Designing a minibinder against a Marinobacter lipoprotein

This site on a Marinobacter lipoprotein asks a binder to handle two kinds of chemistry: a helix carrying both greasy and charged side chains, and neighbouring strands and loops with exposed backbone groups. Any polar group the binder covers gives up water and needs a new partner. Every structure and outcome here is computed, and none comes from an assay.

Target sequence: MRRVILALGAVLWAASAQADEYRFEDFPAPERSARVVDQVDLPEGESVEGMFLERAVGESPNFAGRYVLTFWGCGTACQQVAAISVESGEVFYPGEGGASNGACFRIDSRLLIVNPIDQEGAQQIPDWFHTYFYEMTDDGFKLLGKTREGLSFQCD

Starting binder, 65 residues: VKRMSYYDAMEDLFELALERAEKLSKKIVDEMLDQMDDLKEGTGSESEELYKRMKEFLKKIKERL

A model of the two together, with the target as the first chain:
Amino acid sequence: MRRVILALGAVLWAASAQADEYRFEDFPAPERSARVVDQVDLPEGESVEGMFLERAVGESPNFAGRYVLTFWGCGTACQQVAAISVESGEVFYPGEGGASNGACFRIDSRLLIVNPIDQEGAQQIPDWFHTYFYEMTDDGFKLLGKTREGLSFQCD
Amino acid sequence: VKRMSYYDAMEDLFELALERAEKLSKKIVDEMLDQMDDLKEGTGSESEELYKRMKEFLKKIKERL
Repeated sequence: MRRVILALGAVLWAASAQADEYRFEDFPAPERSARVVDQVDLPEGESVEGMFLERAVGESPNFAGRYVLTFWGCGTACQQVAAISVESGEVFYPGEGGASNGACFRIDSRLLIVNPIDQEGAQQIPDWFHTYFYEMTDDGFKLLGKTREGLSFQCD
Repeated sequence: VKRMSYYDAMEDLFELALERAEKLSKKIVDEMLDQMDDLKEGTGSESEELYKRMKEFLKKIKERL
């Protein structure tokens, strides 16, 4: 009887963790690279996007150990988000590459949170608004999940 | 943990043009002018002065290219 009660407690813990399932500490990054971005693998031809990306040249990593995460505005409630490898110059976009409320990130974590918002703020969001959780991998961003519930912790 | 804040798209474009003026081409200037016009229709009167200043700057640069 007592062992069954403890098993039910473990099940409840697993179920409740889904609301806060993606934490920076659960996605540890490699040691911070001492390299800077030497060059950026630009889109073919010259473009305004390419000029924004080139601003990363010479920058030290700020994301997931070996990436420079950079942003630029694209309109009302629109930011482009790109991760640039200091090792290869390859450019990665999370999902379609856009954000509506910025992003949270750490140098020592592979987790990217796009459109962070607290639970109070999440009560007053447009129908299209989601917070997205991405894992940075060697092949780019992997979408882990999304929510409209807001974060149970402060981004910063 | 860091949070990247959104910057105004018109301000970002203008800053890019100023910082990299020597790297601008006719193609890039035309692309910037098109993006400015699209942003202007979306942003309203608050960006009117910035729009005018940036457009004047880009046109002067284009004349020299």

The binder's N-terminal loop begins beside target A103 and F105, while two binder helices meet target V48, M51 and F52. Each step makes swaps in the template, the best design so far, and is compared with it. Target residues are always labelled as such; the others are the binder's.

Step 1. After K2R and E31L, predicted binding is greatly reduced. In the N-terminal loop, K2 packs against target F105 and pairs with its backbone, whereas R2 does neither. In helix 2, E31 hydrogen-bonds to the backbone of target V48, which a leucine side chain cannot do. Either loss could matter, and both swaps are dropped.

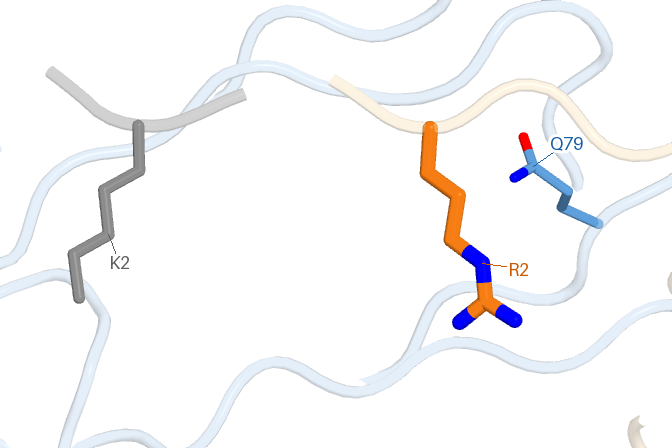
K2R near target Q79, with the old binder overlaid on the new pose and, as in all close-ups, the old side chain gray, the new one orange and target residues blue. These views use one predicted model apiece and draw its polar contacts as dashes; some don't hold up in repeat predictions, and the text doesn't count them.

Step 2. The Y6N variant is predicted to bind more strongly. Y6, in helix 1, only grazes target G75, while N6 hydrogen-bonds to target T76. A compact amide probably suits this polar loop better than a ring. Y6N enters the template.

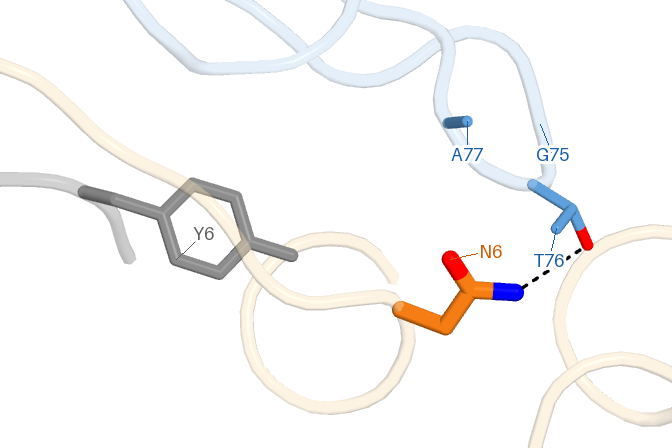
Y6N beside target G75, T76 and A77, with the old binder overlaid.

Step 3. With I28Y and G42H, computed affinity falls sharply, and the model cannot place the binder reliably. Both sit in helix 2, where I28 nestles against target E46, S47 and M51 and G42 skims target T76. Either ring might crowd the interface. Neither is kept.

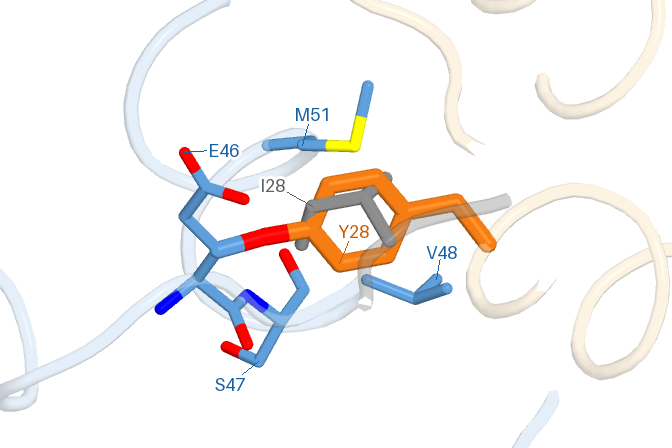
I28Y with target E46, S47, V48 and M51.

Step 4. M4Q and N6T together lower predicted affinity. M4, in the N-terminal loop, rests on target F71 and W72; Q4 trades that aromatic packing for a hydrogen bond to the backbone of target G73. T6 loses the bond to target T76. Either change could be responsible, and the template stands.

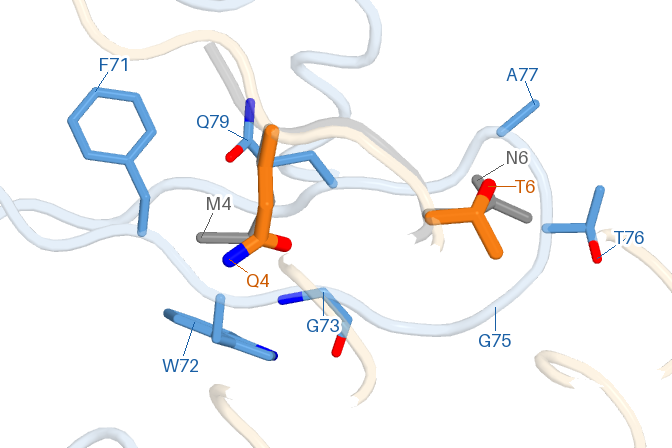
M4Q and N6T with target F71, W72, G73, T76 and nearby residues.

Step 5. Binding after N6H is predicted to be reduced. Histidine gives up the bond to target T76 and finds no lasting partner, although K23 gains a salt bridge to target E54. Polarity alone seems insufficient at position 6; shape probably matters too. N6 stays.

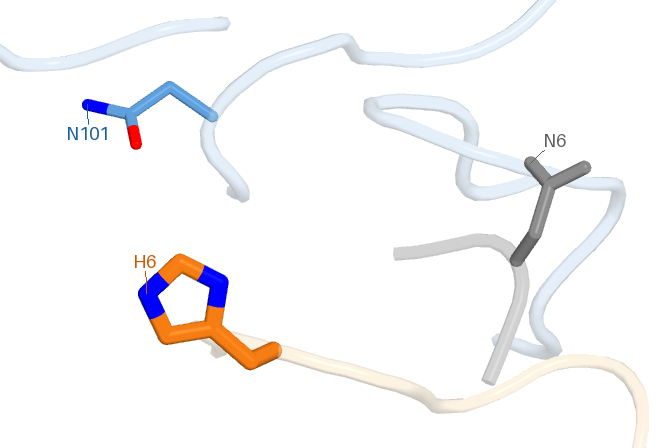
N6H near target N101, with the old binder overlaid.

Step 6. The variant carrying R20G and M32Q is a much weaker binder in the model, with no dependable placement. R20 in helix 1 and M32 in helix 2 both cover target M51. Glycine removes a side chain and can loosen a helix, while glutamine brings polarity to a greasy patch, so either could hurt. Both are discarded.

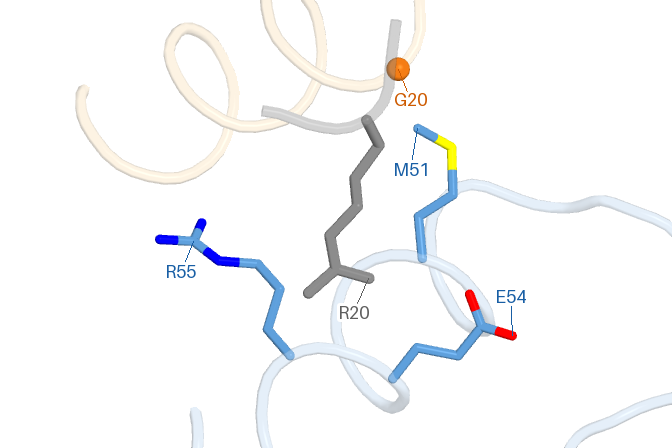
R20G with target M51, E54 and R55.

Step 7. With I28V, computed affinity roughly matches the template's. Valine is one carbon shorter but still reaches target E46, S47 and M51, suggesting that the extra carbon adds little. The template keeps I28.

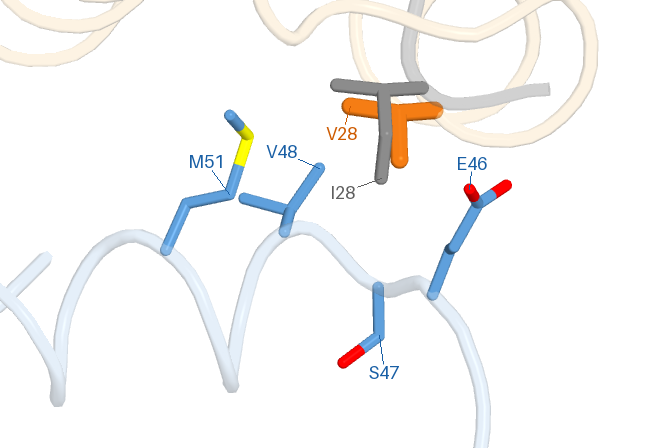
I28V with target E46, S47, V48 and M51.

Step 8. I28L and Q35I together raise predicted affinity. L28 keeps the old contacts and adds target V48. Further along helix 2, Q35 touches target V48, and I35 reaches target C74 as well. Fuller nonpolar cover is a plausible cause, though this step cannot separate the swaps. Meanwhile, N6 shifts its hydrogen bond to the backbone of target A77. Both swaps join the template.

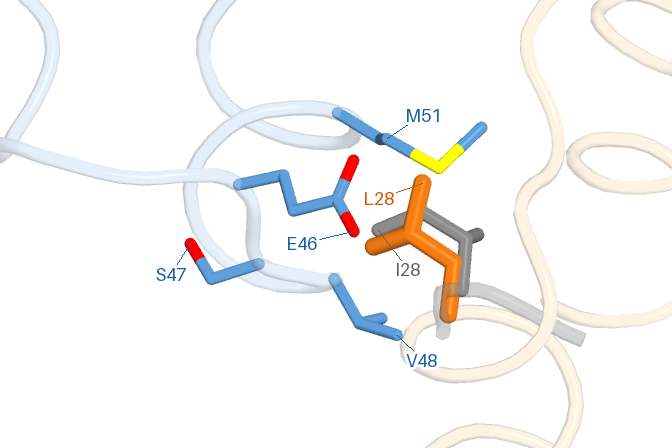
I28L with target E46, S47, V48 and M51.

Step 9. Predicted binding after R3P and G42Q is reduced. R3, in the N-terminal loop, bonds to the backbone of target P116; P3 instead leans on target N101, and the loop's contacts rearrange. G42 bonds to target T76 through its own backbone, while Q42 both bonds to and packs against that residue. The added packing brings no net benefit, and the pair is dropped.

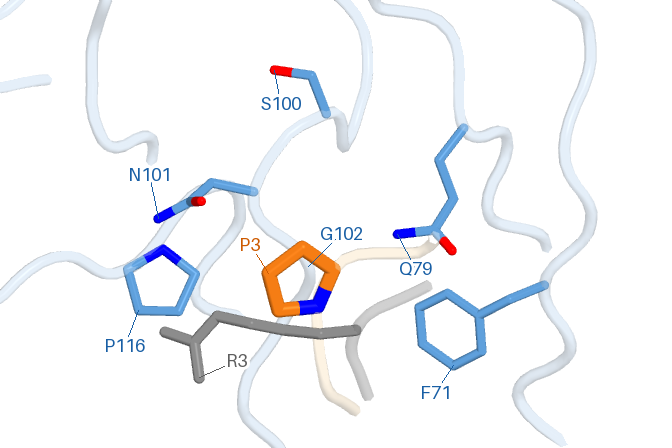
R3P with target F71, N101, P116 and nearby residues.

Step 10. The A9Q variant is predicted to bind about as well as the template. A9, in helix 1, hardly reaches target G73. Q9 packs there and bonds to the backbone of target C74, G75 and C78, but I35 loses its packing. That loss, or the cost of stripping water from an amide, may cancel the gain. A9 stays.

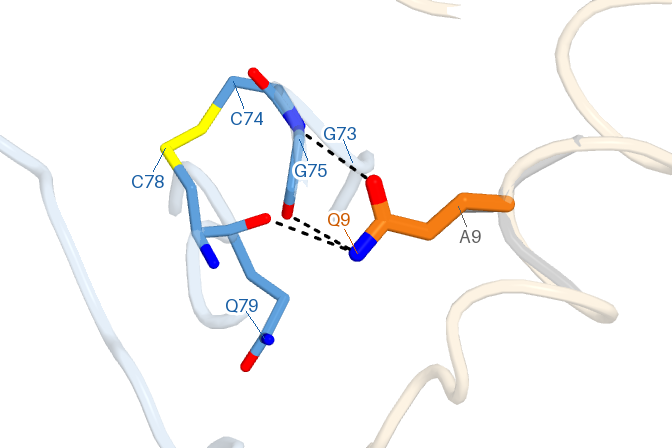
A9Q with target G73, C74, G75, C78 and Q79.

Step 11. With R3P alone, computed affinity is essentially unchanged. Proline again trades target P116 for target N101, and V1 takes over K2's contacts with target F71 and A103. The loop seems able to compensate, which points to G42Q, alone or in combination, as the trouble in step 9. R3 is retained.

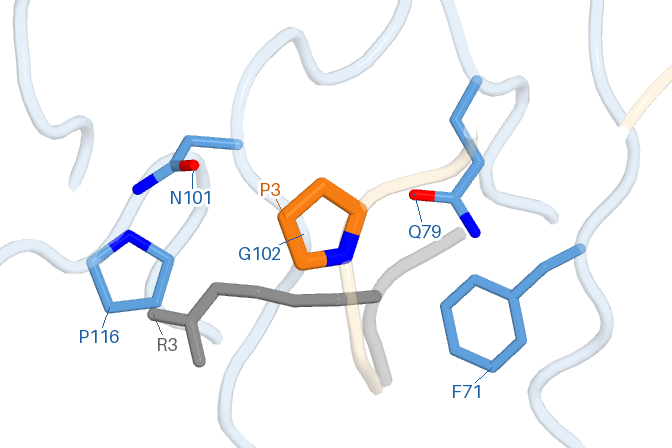
R3P with target F71, Q79, N101, G102 and P116.

Step 12. L28V leaves predicted affinity level. Valine loses target V48 but holds target E46, S47 and M51. Since valine matches both isoleucine and leucine here, the gain in step 8 probably owes more to Q35I. L28 remains.

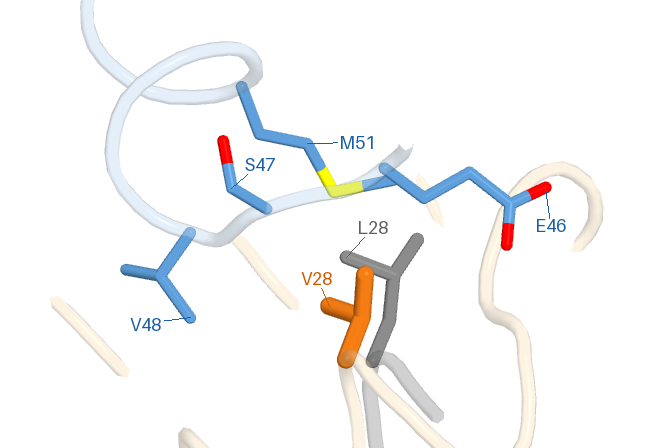
L28V with target E46, S47, V48 and M51.

Step 13. After L13F and G42Y, predicted binding is greatly reduced. L13, in helix 1, packs against target F52, and F13 also reaches target V48 and G73. Y42 rests on target T76 but lacks glycine's backbone bond. Added bulk may disturb the fit, since N6 loses its bond to target A77, though neither swap is isolated. Both are dropped.

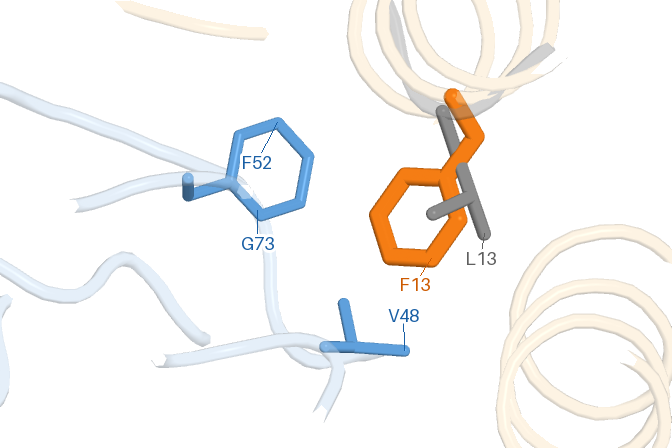
L13F with target V48, F52 and G73.

Step 14. The variant with I35H and L39K is modelled as a far weaker binder. In helix 2, I35 covers target V48 and C74, and L39 covers target G75. Their replacements make only glancing contact, and the binder shifts. This stretch appears to prefer nonpolar side chains, so far as a paired change can tell. The template is unchanged.

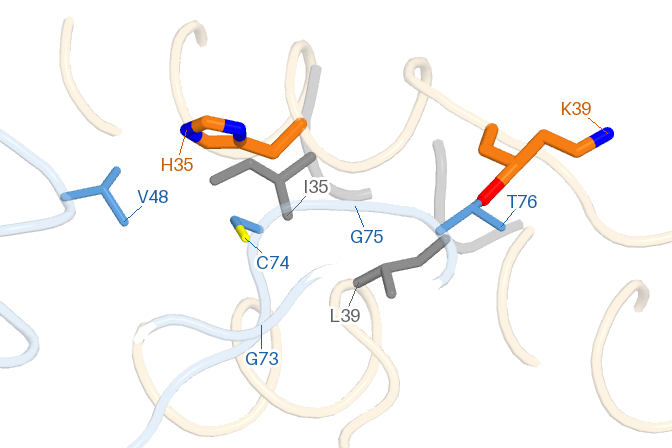
I35H and L39K with target V48, G73, C74, G75 and T76.

Step 15. With K2R and K23R, computed affinity drops steeply. R2 keeps target F105 but loses the packing on target F71 and the backbone pairing with target A103. In helix 1, K23 only brushes target E54; R23 forms a salt bridge with it, while R20 loses its own. Sharing K2R with step 1 makes that swap suspect, without proving the case. Neither is kept.

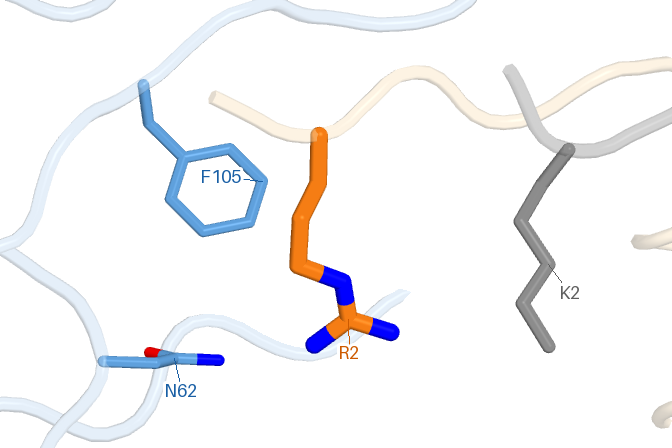
K2R with target N62 and F105, with the old binder overlaid.

Step 16. K27Y and E31V together lower predicted affinity severely, leaving no trustworthy model of the complex. In the template, K27 and E31 of helix 2 hydrogen-bond to the backbone of target E46 and V48, respectively. Losing these polar anchors is a plausible cause, and both swaps are discarded.

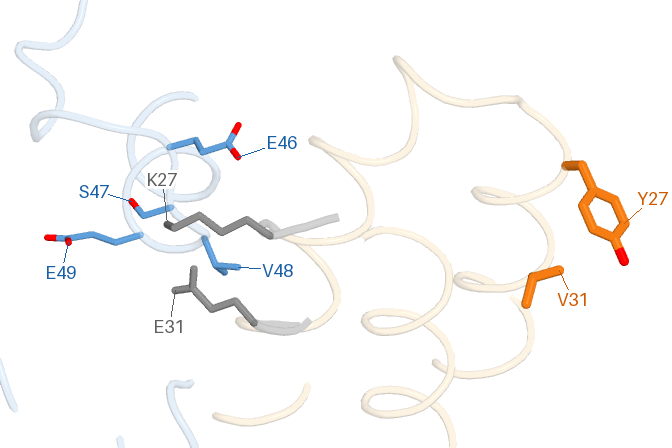
E31V and K27Y with target E46, S47, V48 and E49, with the variant overlaid on the earlier pose.

Step 17. Binding after R3P and N6Y is predicted to be reduced. P3 again moves to target N101, and K2 loses its hold on target F71, A103 and F105. Y6 keeps asparagine's contacts with target T76 and A77, so its own contacts do not explain the drop. Still, R3P alone is neutral, which implicates tyrosine and agrees with step 2. The pair is dropped.

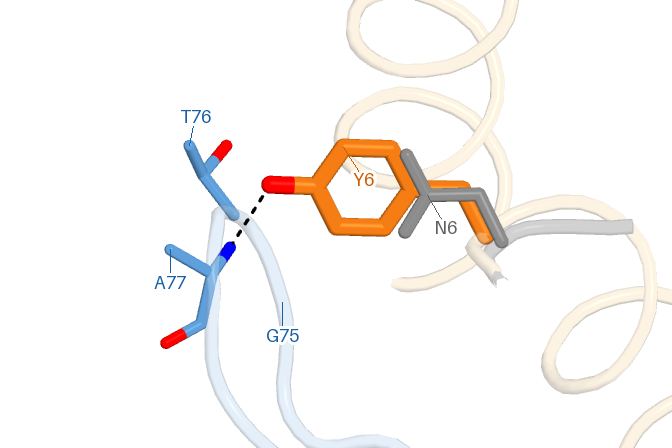
N6Y with target G75, T76 and A77.

The best design is the template from step 8, carrying Y6N, I28L and Q35I. It is predicted to bind far better than the start, and its interface is modelled with confidence.

Final binder: VKRMSNYDAMEDLFELALERAEKLSKKLVDEMLDIMDDLKEGTGSESEELYKRMKEFLKKIKERL

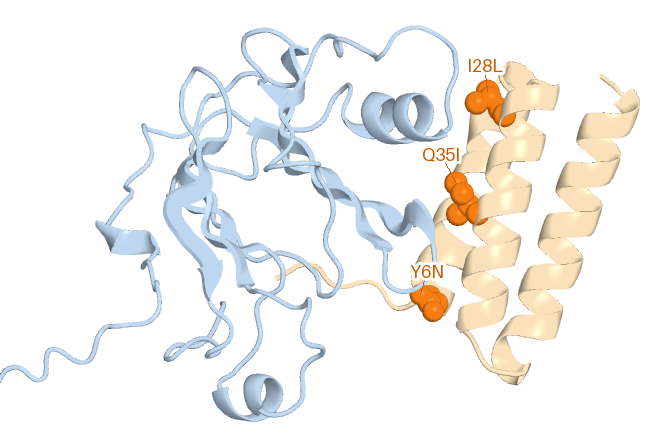
The final complex, with the target pale blue, the binder pale orange and side chains that differ from the start as orange spheres.

The predictions favor a nonpolar centre: L13, L16, L24, L28, M32 and I35 covering target V48, M51 and F52, with L39 over target G75 and M4 against target F71 and W72. Position 28 accepts valine, isoleucine or leucine. Around this centre, they favor asparagine at position 6 for the loop at target T76 and A77, K27 and E31 for the backbone of target E46 and V48, and K2 for the stretch around target A103. D12 and R20 supply salt bridges to target R55 and E54.

The predictions argue against histidine or tyrosine at position 6. Less firmly, because the swaps come in pairs, they disfavor arginine at 2, rings at 13 or 28, replacing G42, removing the side chains that anchor 20, 27 and 31, and polar residues at 4, 32, 35 or 39. Extra hydrogen bonds, as at position 9, need not improve predicted binding.